Minibinder mutations against an actinomycete helix-turn-helix regulator

A tryptophan sits midway along a β-strand of our target, a helix-turn-helix transcriptional regulator from Actinomycetes, and the starting 81-residue minibinder lies across it. The structures and binding effects described here all come from computation, not from the bench.

Target: MTEHEPTVDERLAALEEAIAELSTRRVAEPSSDPGDDQFWIVNELERQDLEVVTFAGRLEVPDAGPVHWQYGQGAAELAERDWSELAATMDALAHPVRLRLVQLVHCGVRTTAELQQQEGLGTTGQLHHHLRQLVAAGWLTSPRRGHYEVPATRVVPLLTIMLAATH

Starting binder: RRRRDSDMPWQVGLYPRDPDSDDPSILVLILEIREGGDERVHEMVATVDEVEAVLRAEAARASPLIRLFLRSAIAALKDYR

That tryptophan is the target's Trp69. The binder's first strand pairs with the target backbone at His68, Gln70 and Gly72, while its second helix runs alongside, from the target's Leu45 to its Pro66. Each variant mutates the best binder so far, which I call the parent.

1. D7S replaces a binder loop aspartate lying near the like charge of the target's Glu77. The variant is predicted to perform like the parent, which stays. The serine only grazes the target's Gln73, and any repulsion it relieves seems unimportant.

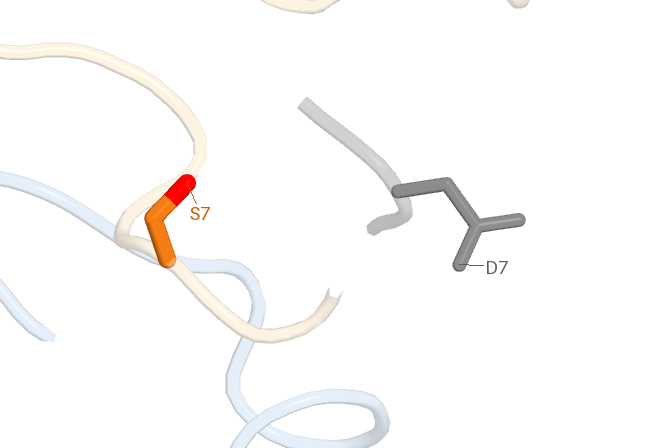
D7S, with the old binder laid onto the new pose, old side chain gray and new orange; no target residue (blue in the close-ups) is near enough to draw. The close-ups each come from a single predicted structure, whose polar contacts are dashed; a bond that most other predictions lack is treated as absent in the text.

2. Y15D removes a first-strand tyrosine that rests against the target's Trp69, Ala152 and Thr153. If tested, it should come out far behind the parent. No reliable pose emerges, plausibly because a small, charged carboxylate is ill suited to covering this largely nonpolar patch.

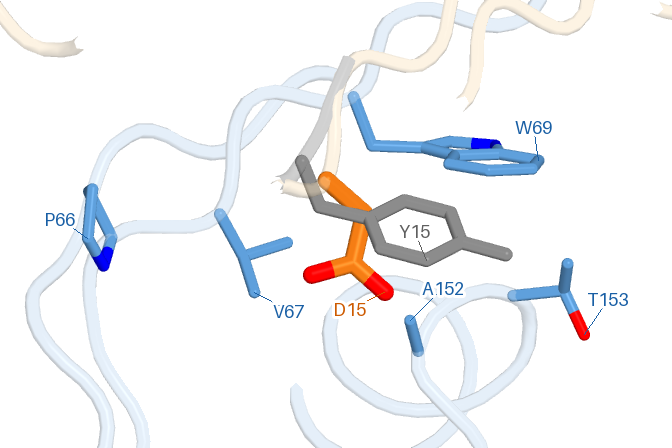
Y15D beside the target's Pro66, Val67, Trp69, Ala152 and Thr153.

3. Y15I puts a branched aliphatic side chain in place of the same tyrosine. Predicted binding appears diminished. The isoleucine touches the target's Ala64, Val67, Trp69 and Ala152 but misses Thr153. Being hydrophobic is apparently not enough, and the tyrosine's reach may matter.

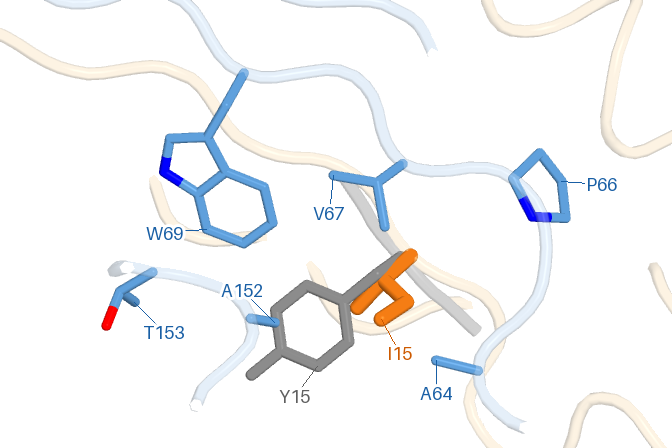
Y15I among the target's Ala64, Pro66, Val67, Trp69, Ala152 and Thr153.

4. R1S changes a terminal residue with no lasting target contact, and L65Y a second-helix leucine that meets the target's Leu45 and Leu50 and makes a backbone hydrogen bond to Gln48. Together they make computed binding no different, so the parent stands. The tyrosine lies against all three residues, without the hydrogen bond, suggesting room for a larger group.

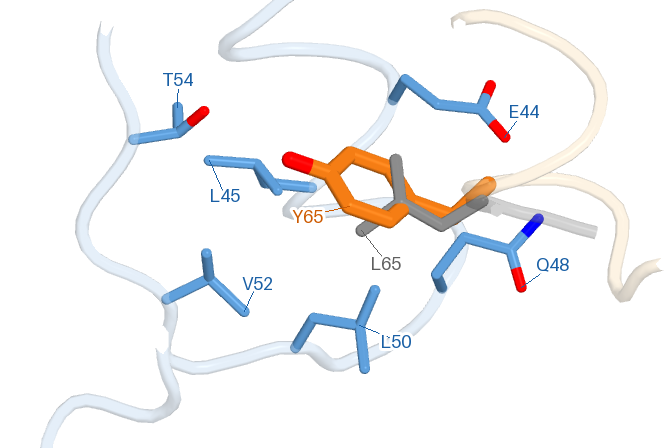
L65Y near the target's Glu44, Leu45, Gln48, Leu50, Val52 and Thr54.

5. P64N, A73G and Y80W all fall in the second helix. The proline grazes the target's Gln48, the alanine grazes His68 and Gln70, and the tyrosine rests on Pro66 and hydrogen-bonds to its backbone. Per the model, the trio probably lowers affinity sharply. No reliable pose is found. Glycine could loosen the helix or tryptophan could crowd the site, but the effects cannot be separated.

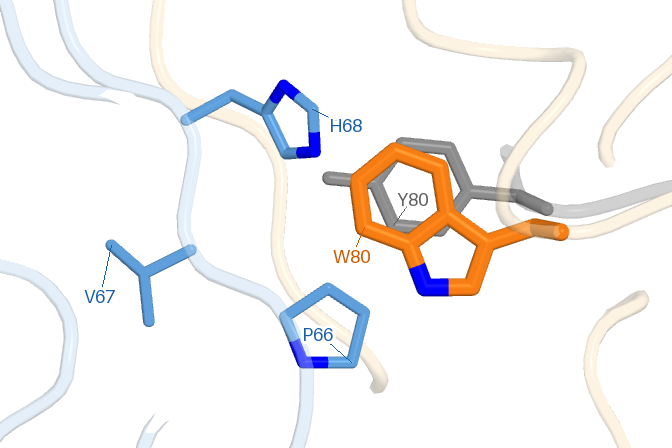
Y80W beside the target's Pro66, Val67 and His68.

6. Y15H and Y80F alter two binder tyrosines, one against the target's Trp69, Ala152 and Thr153, the other against Pro66. The predicted outcome relative to the parent is a loss. The histidine misses Thr153, as isoleucine did, and the phenylalanine keeps its Pro66 contact but cannot make the hydrogen bond. Either could be responsible.

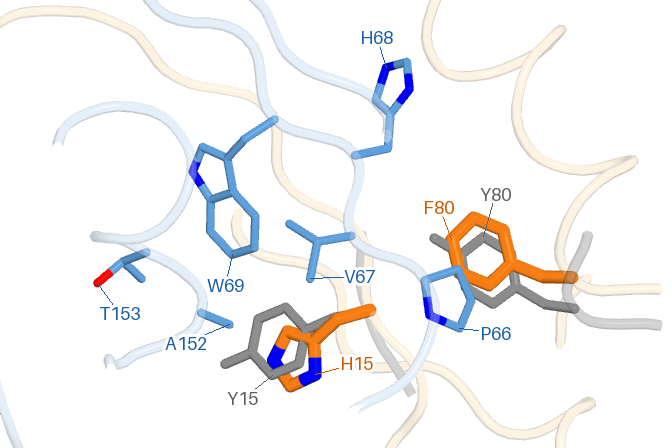
Y15H and Y80F with the target's Pro66, Val67, His68, Trp69, Ala152 and Thr153.

7. Y80K changes only the tyrosine on the target's Pro66. The binder bearing it is predicted to underperform the parent badly, and no reliable pose is obtained. Aromatic rings stack well on proline, and a flexible, charged lysine is probably a poor substitute.

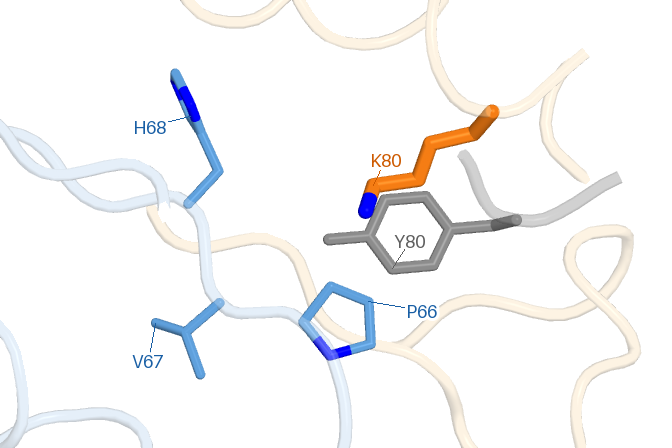
Y80K next to the target's Pro66, Val67 and His68.

8. Q11L replaces a first-strand glutamine that hydrogen-bonds to the target's Trp69 and touches Tyr71, while A73M enlarges the alanine grazing His68 and Gln70. If tested, the pair should come out level with the parent, which is retained. The leucine meets both aromatics and the methionine settles against His68 and Gln70. Added packing may offset the lost hydrogen bond.

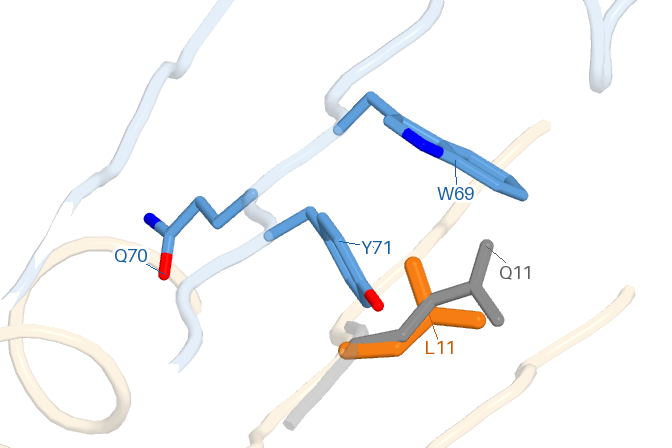
Q11L against the target's Trp69, Gln70 and Tyr71.

9. P9L, W10Y and Q11R rewrite consecutive first-strand positions. The proline touches the target's Gln73, the tryptophan covers Val52, Thr54, Tyr71 and Gly72, and the glutamine engages Trp69 and Tyr71. Modelled binding appears enhanced, and this becomes the parent. On the target, Tyr71 now meets all three side chains and hydrogen-bonds with the arginine, which also lies on Trp69, while Thr54 hydrogen-bonds with the new tyrosine. The binder's Met8 gains a backbone pairing with the target's Gly74. Removing proline may help extend the sheet, though no single mutation can claim the credit.

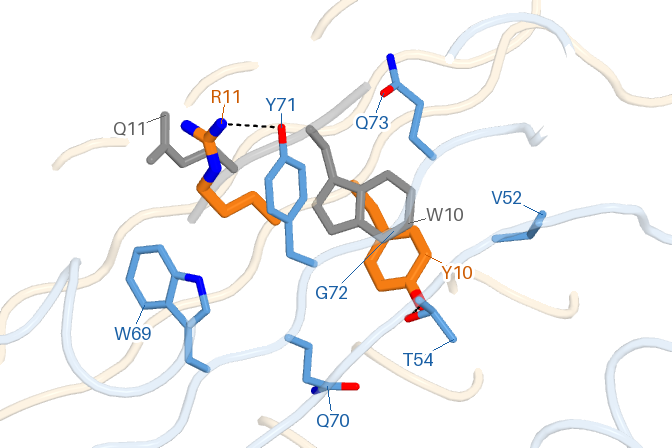
W10Y and Q11R with the target's Val52, Thr54, Trp69, Gln70, Tyr71, Gly72 and Gln73.

10. F69H swaps a second-helix phenylalanine that touches the target's Ile41 and Gln70, with a backbone hydrogen bond to the latter. It makes predicted binding stronger and is carried forward. The histidine trades the target's Ile41 for Trp40 and adds another hydrogen bond to Gln70. A polar ring likely suits that glutamine's amide better.

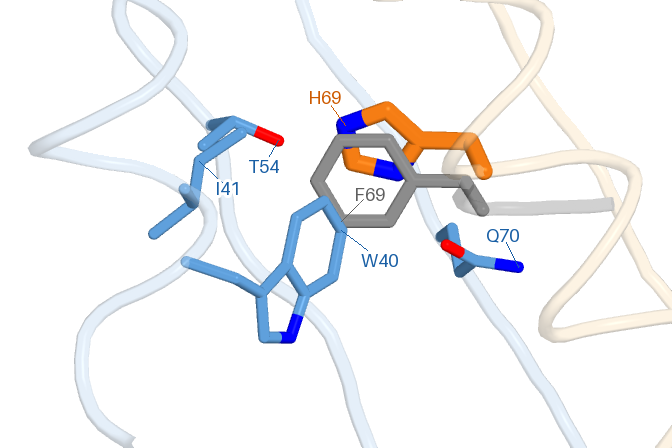
F69H among the target's Trp40, Ile41, Thr54 and Gln70.

11. M8S and V12F change two first-strand residues paired with the target backbone, at Gly74 and Gln70 respectively; the methionine also touches Leu50. Per the model, they probably lower affinity a great deal. Both pairings survive, but the target's Leu50 loses that contact and its Tyr71 loses the hydrogen bond with the binder's Arg11. The phenylalanine presses against the target's Gln70 and may disturb the fit, although neither mutation is isolated.

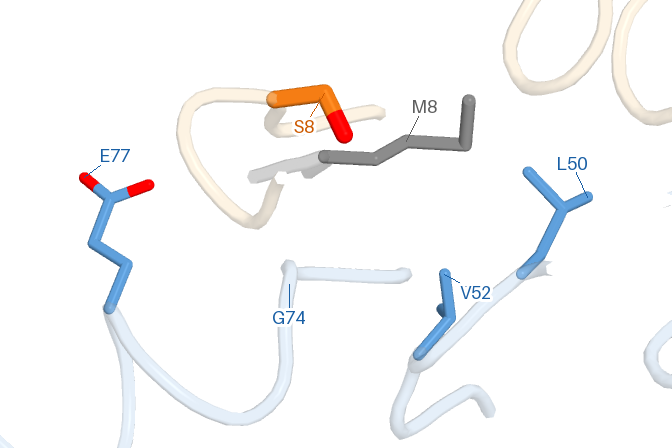
M8S near the target's Leu50, Val52, Gly74 and Glu77.

12. Y80F, by itself, removes the hydroxyl from the tyrosine that rests on the target's Pro66 and bonds to its backbone. The computed outcome is a wash, and the tyrosine stays. The ring still covers the proline, so the hydrogen bond looks dispensable. That points to Y15H as the likelier cost in variant 6, though the parent has since changed.

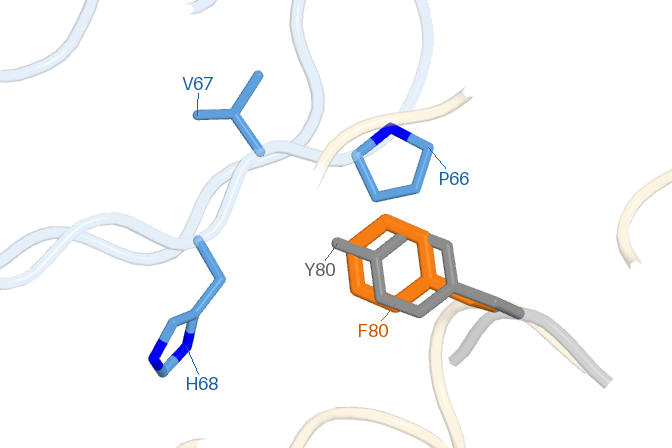
Y80F beside the target's Pro66, Val67 and His68.

13. A75F enlarges a second-helix alanine with no lasting target contact. The variant is predicted to underperform the parent. The phenylalanine finds no steady partner either, and the contacts do not explain the drop.

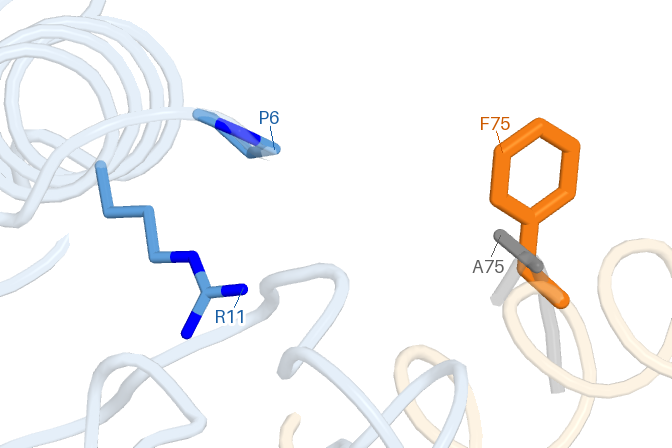
A75F with the target's Pro6 and Arg11.

14. S6D changes a loop serine grazing the target's Gly74, Ala76 and Glu77, and S72I a second-helix serine grazing His68 and Gln70. If tested, the pair should come out ahead, and it becomes the parent. The aspartate remains peripheral, whereas the isoleucine lies against the target's Trp40 and the binder's Leu9 picks up the target's Gln73. Covering the indole is an appealing explanation, but the two mutations are never tried apart.

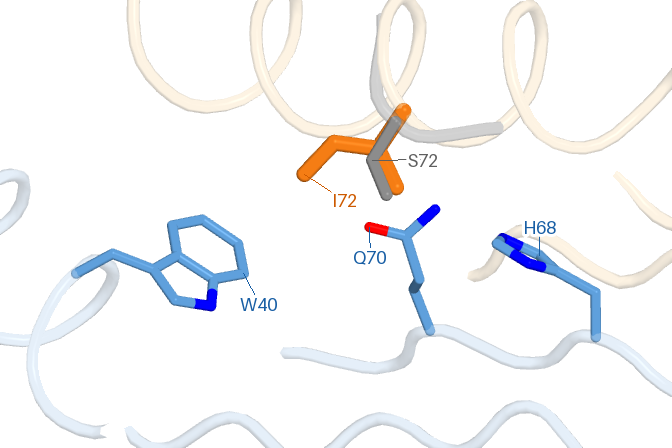
S72I near the target's Trp40, His68 and Gln70.

15. M8L replaces the methionine that touches the target's Leu50 and pairs with Gly74. Predicted binding appears unaffected, so methionine is kept. The leucine holds the pairing but loses the side-chain contact, while the binder's Leu68 gains the target's Ile41. Losing the Leu50 contact alone therefore seems unlikely to explain variant 11.

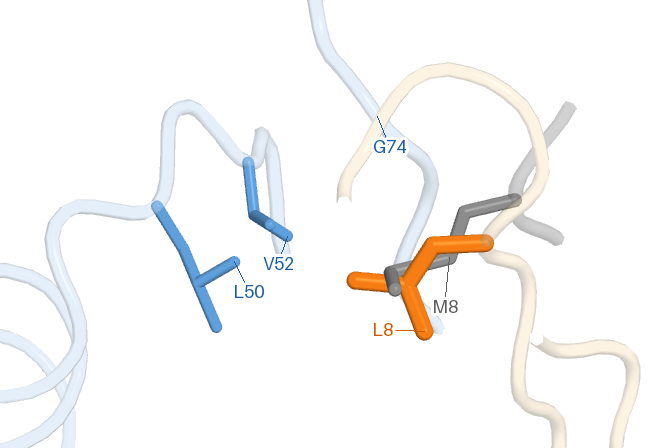
M8L near the target's Leu50, Val52 and Gly74.

16. M8L is combined with M44R, which changes a third-strand methionine with no lasting target contact. The pair makes computed binding no different, and neither is adopted. The contacts shift as with M8L alone, and the arginine stays clear of the target.

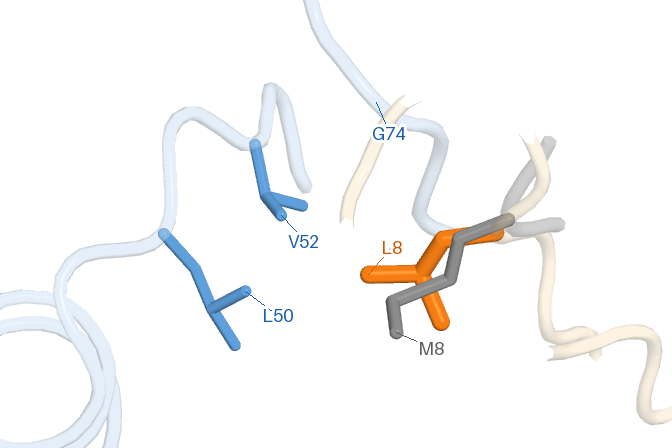
M8L, in the variant with M44R, near the target's Leu50, Val52 and Gly74.

The best design is variant 14, carrying S6D, P9L, W10Y, Q11R, F69H and S72I. It is predicted to bind far better than the starting binder, with a confidently modelled interface.

Final binder: RRRRDDDMLYRVGLYPRDPDSDDPSILVLILEIREGGDERVHEMVATVDEVEAVLRAEAARASPLIRLHLRIAIAALKDYR

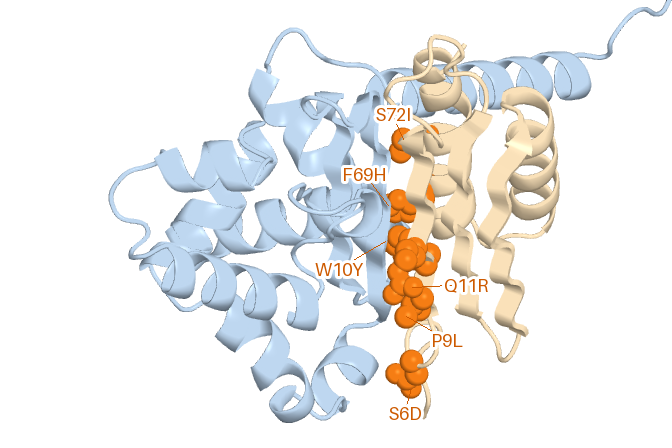
The final complex, with the target pale blue, the binder pale orange and side chains that differ from the start as orange spheres.

For this target, the predictions favor a binder strand paired with the backbone from His68 to Gly74 and flanked by two aromatic anchors. Binder position 15 does best with tyrosine, reaching the target's Ala152 and Thr153, and position 80 with tyrosine or phenylalanine over the target's Pro66. Along the strand, the favored combination is Leu9, Tyr10 and Arg11, which surrounds the target's Tyr71 and hydrogen-bonds to it and to Thr54. On the helix, the model prefers histidine at 69 for the target's Gln70, accepts leucine or tyrosine at 65 and, with less certainty, favors isoleucine at 72 against the target's Trp40.

The predictions argue against a charged residue at either anchor, a shorter side chain at 15 and phenylalanine at 75. M8S with V12F, and P64N with A73G and Y80W, are also best avoided, though the blame within each set remains unresolved.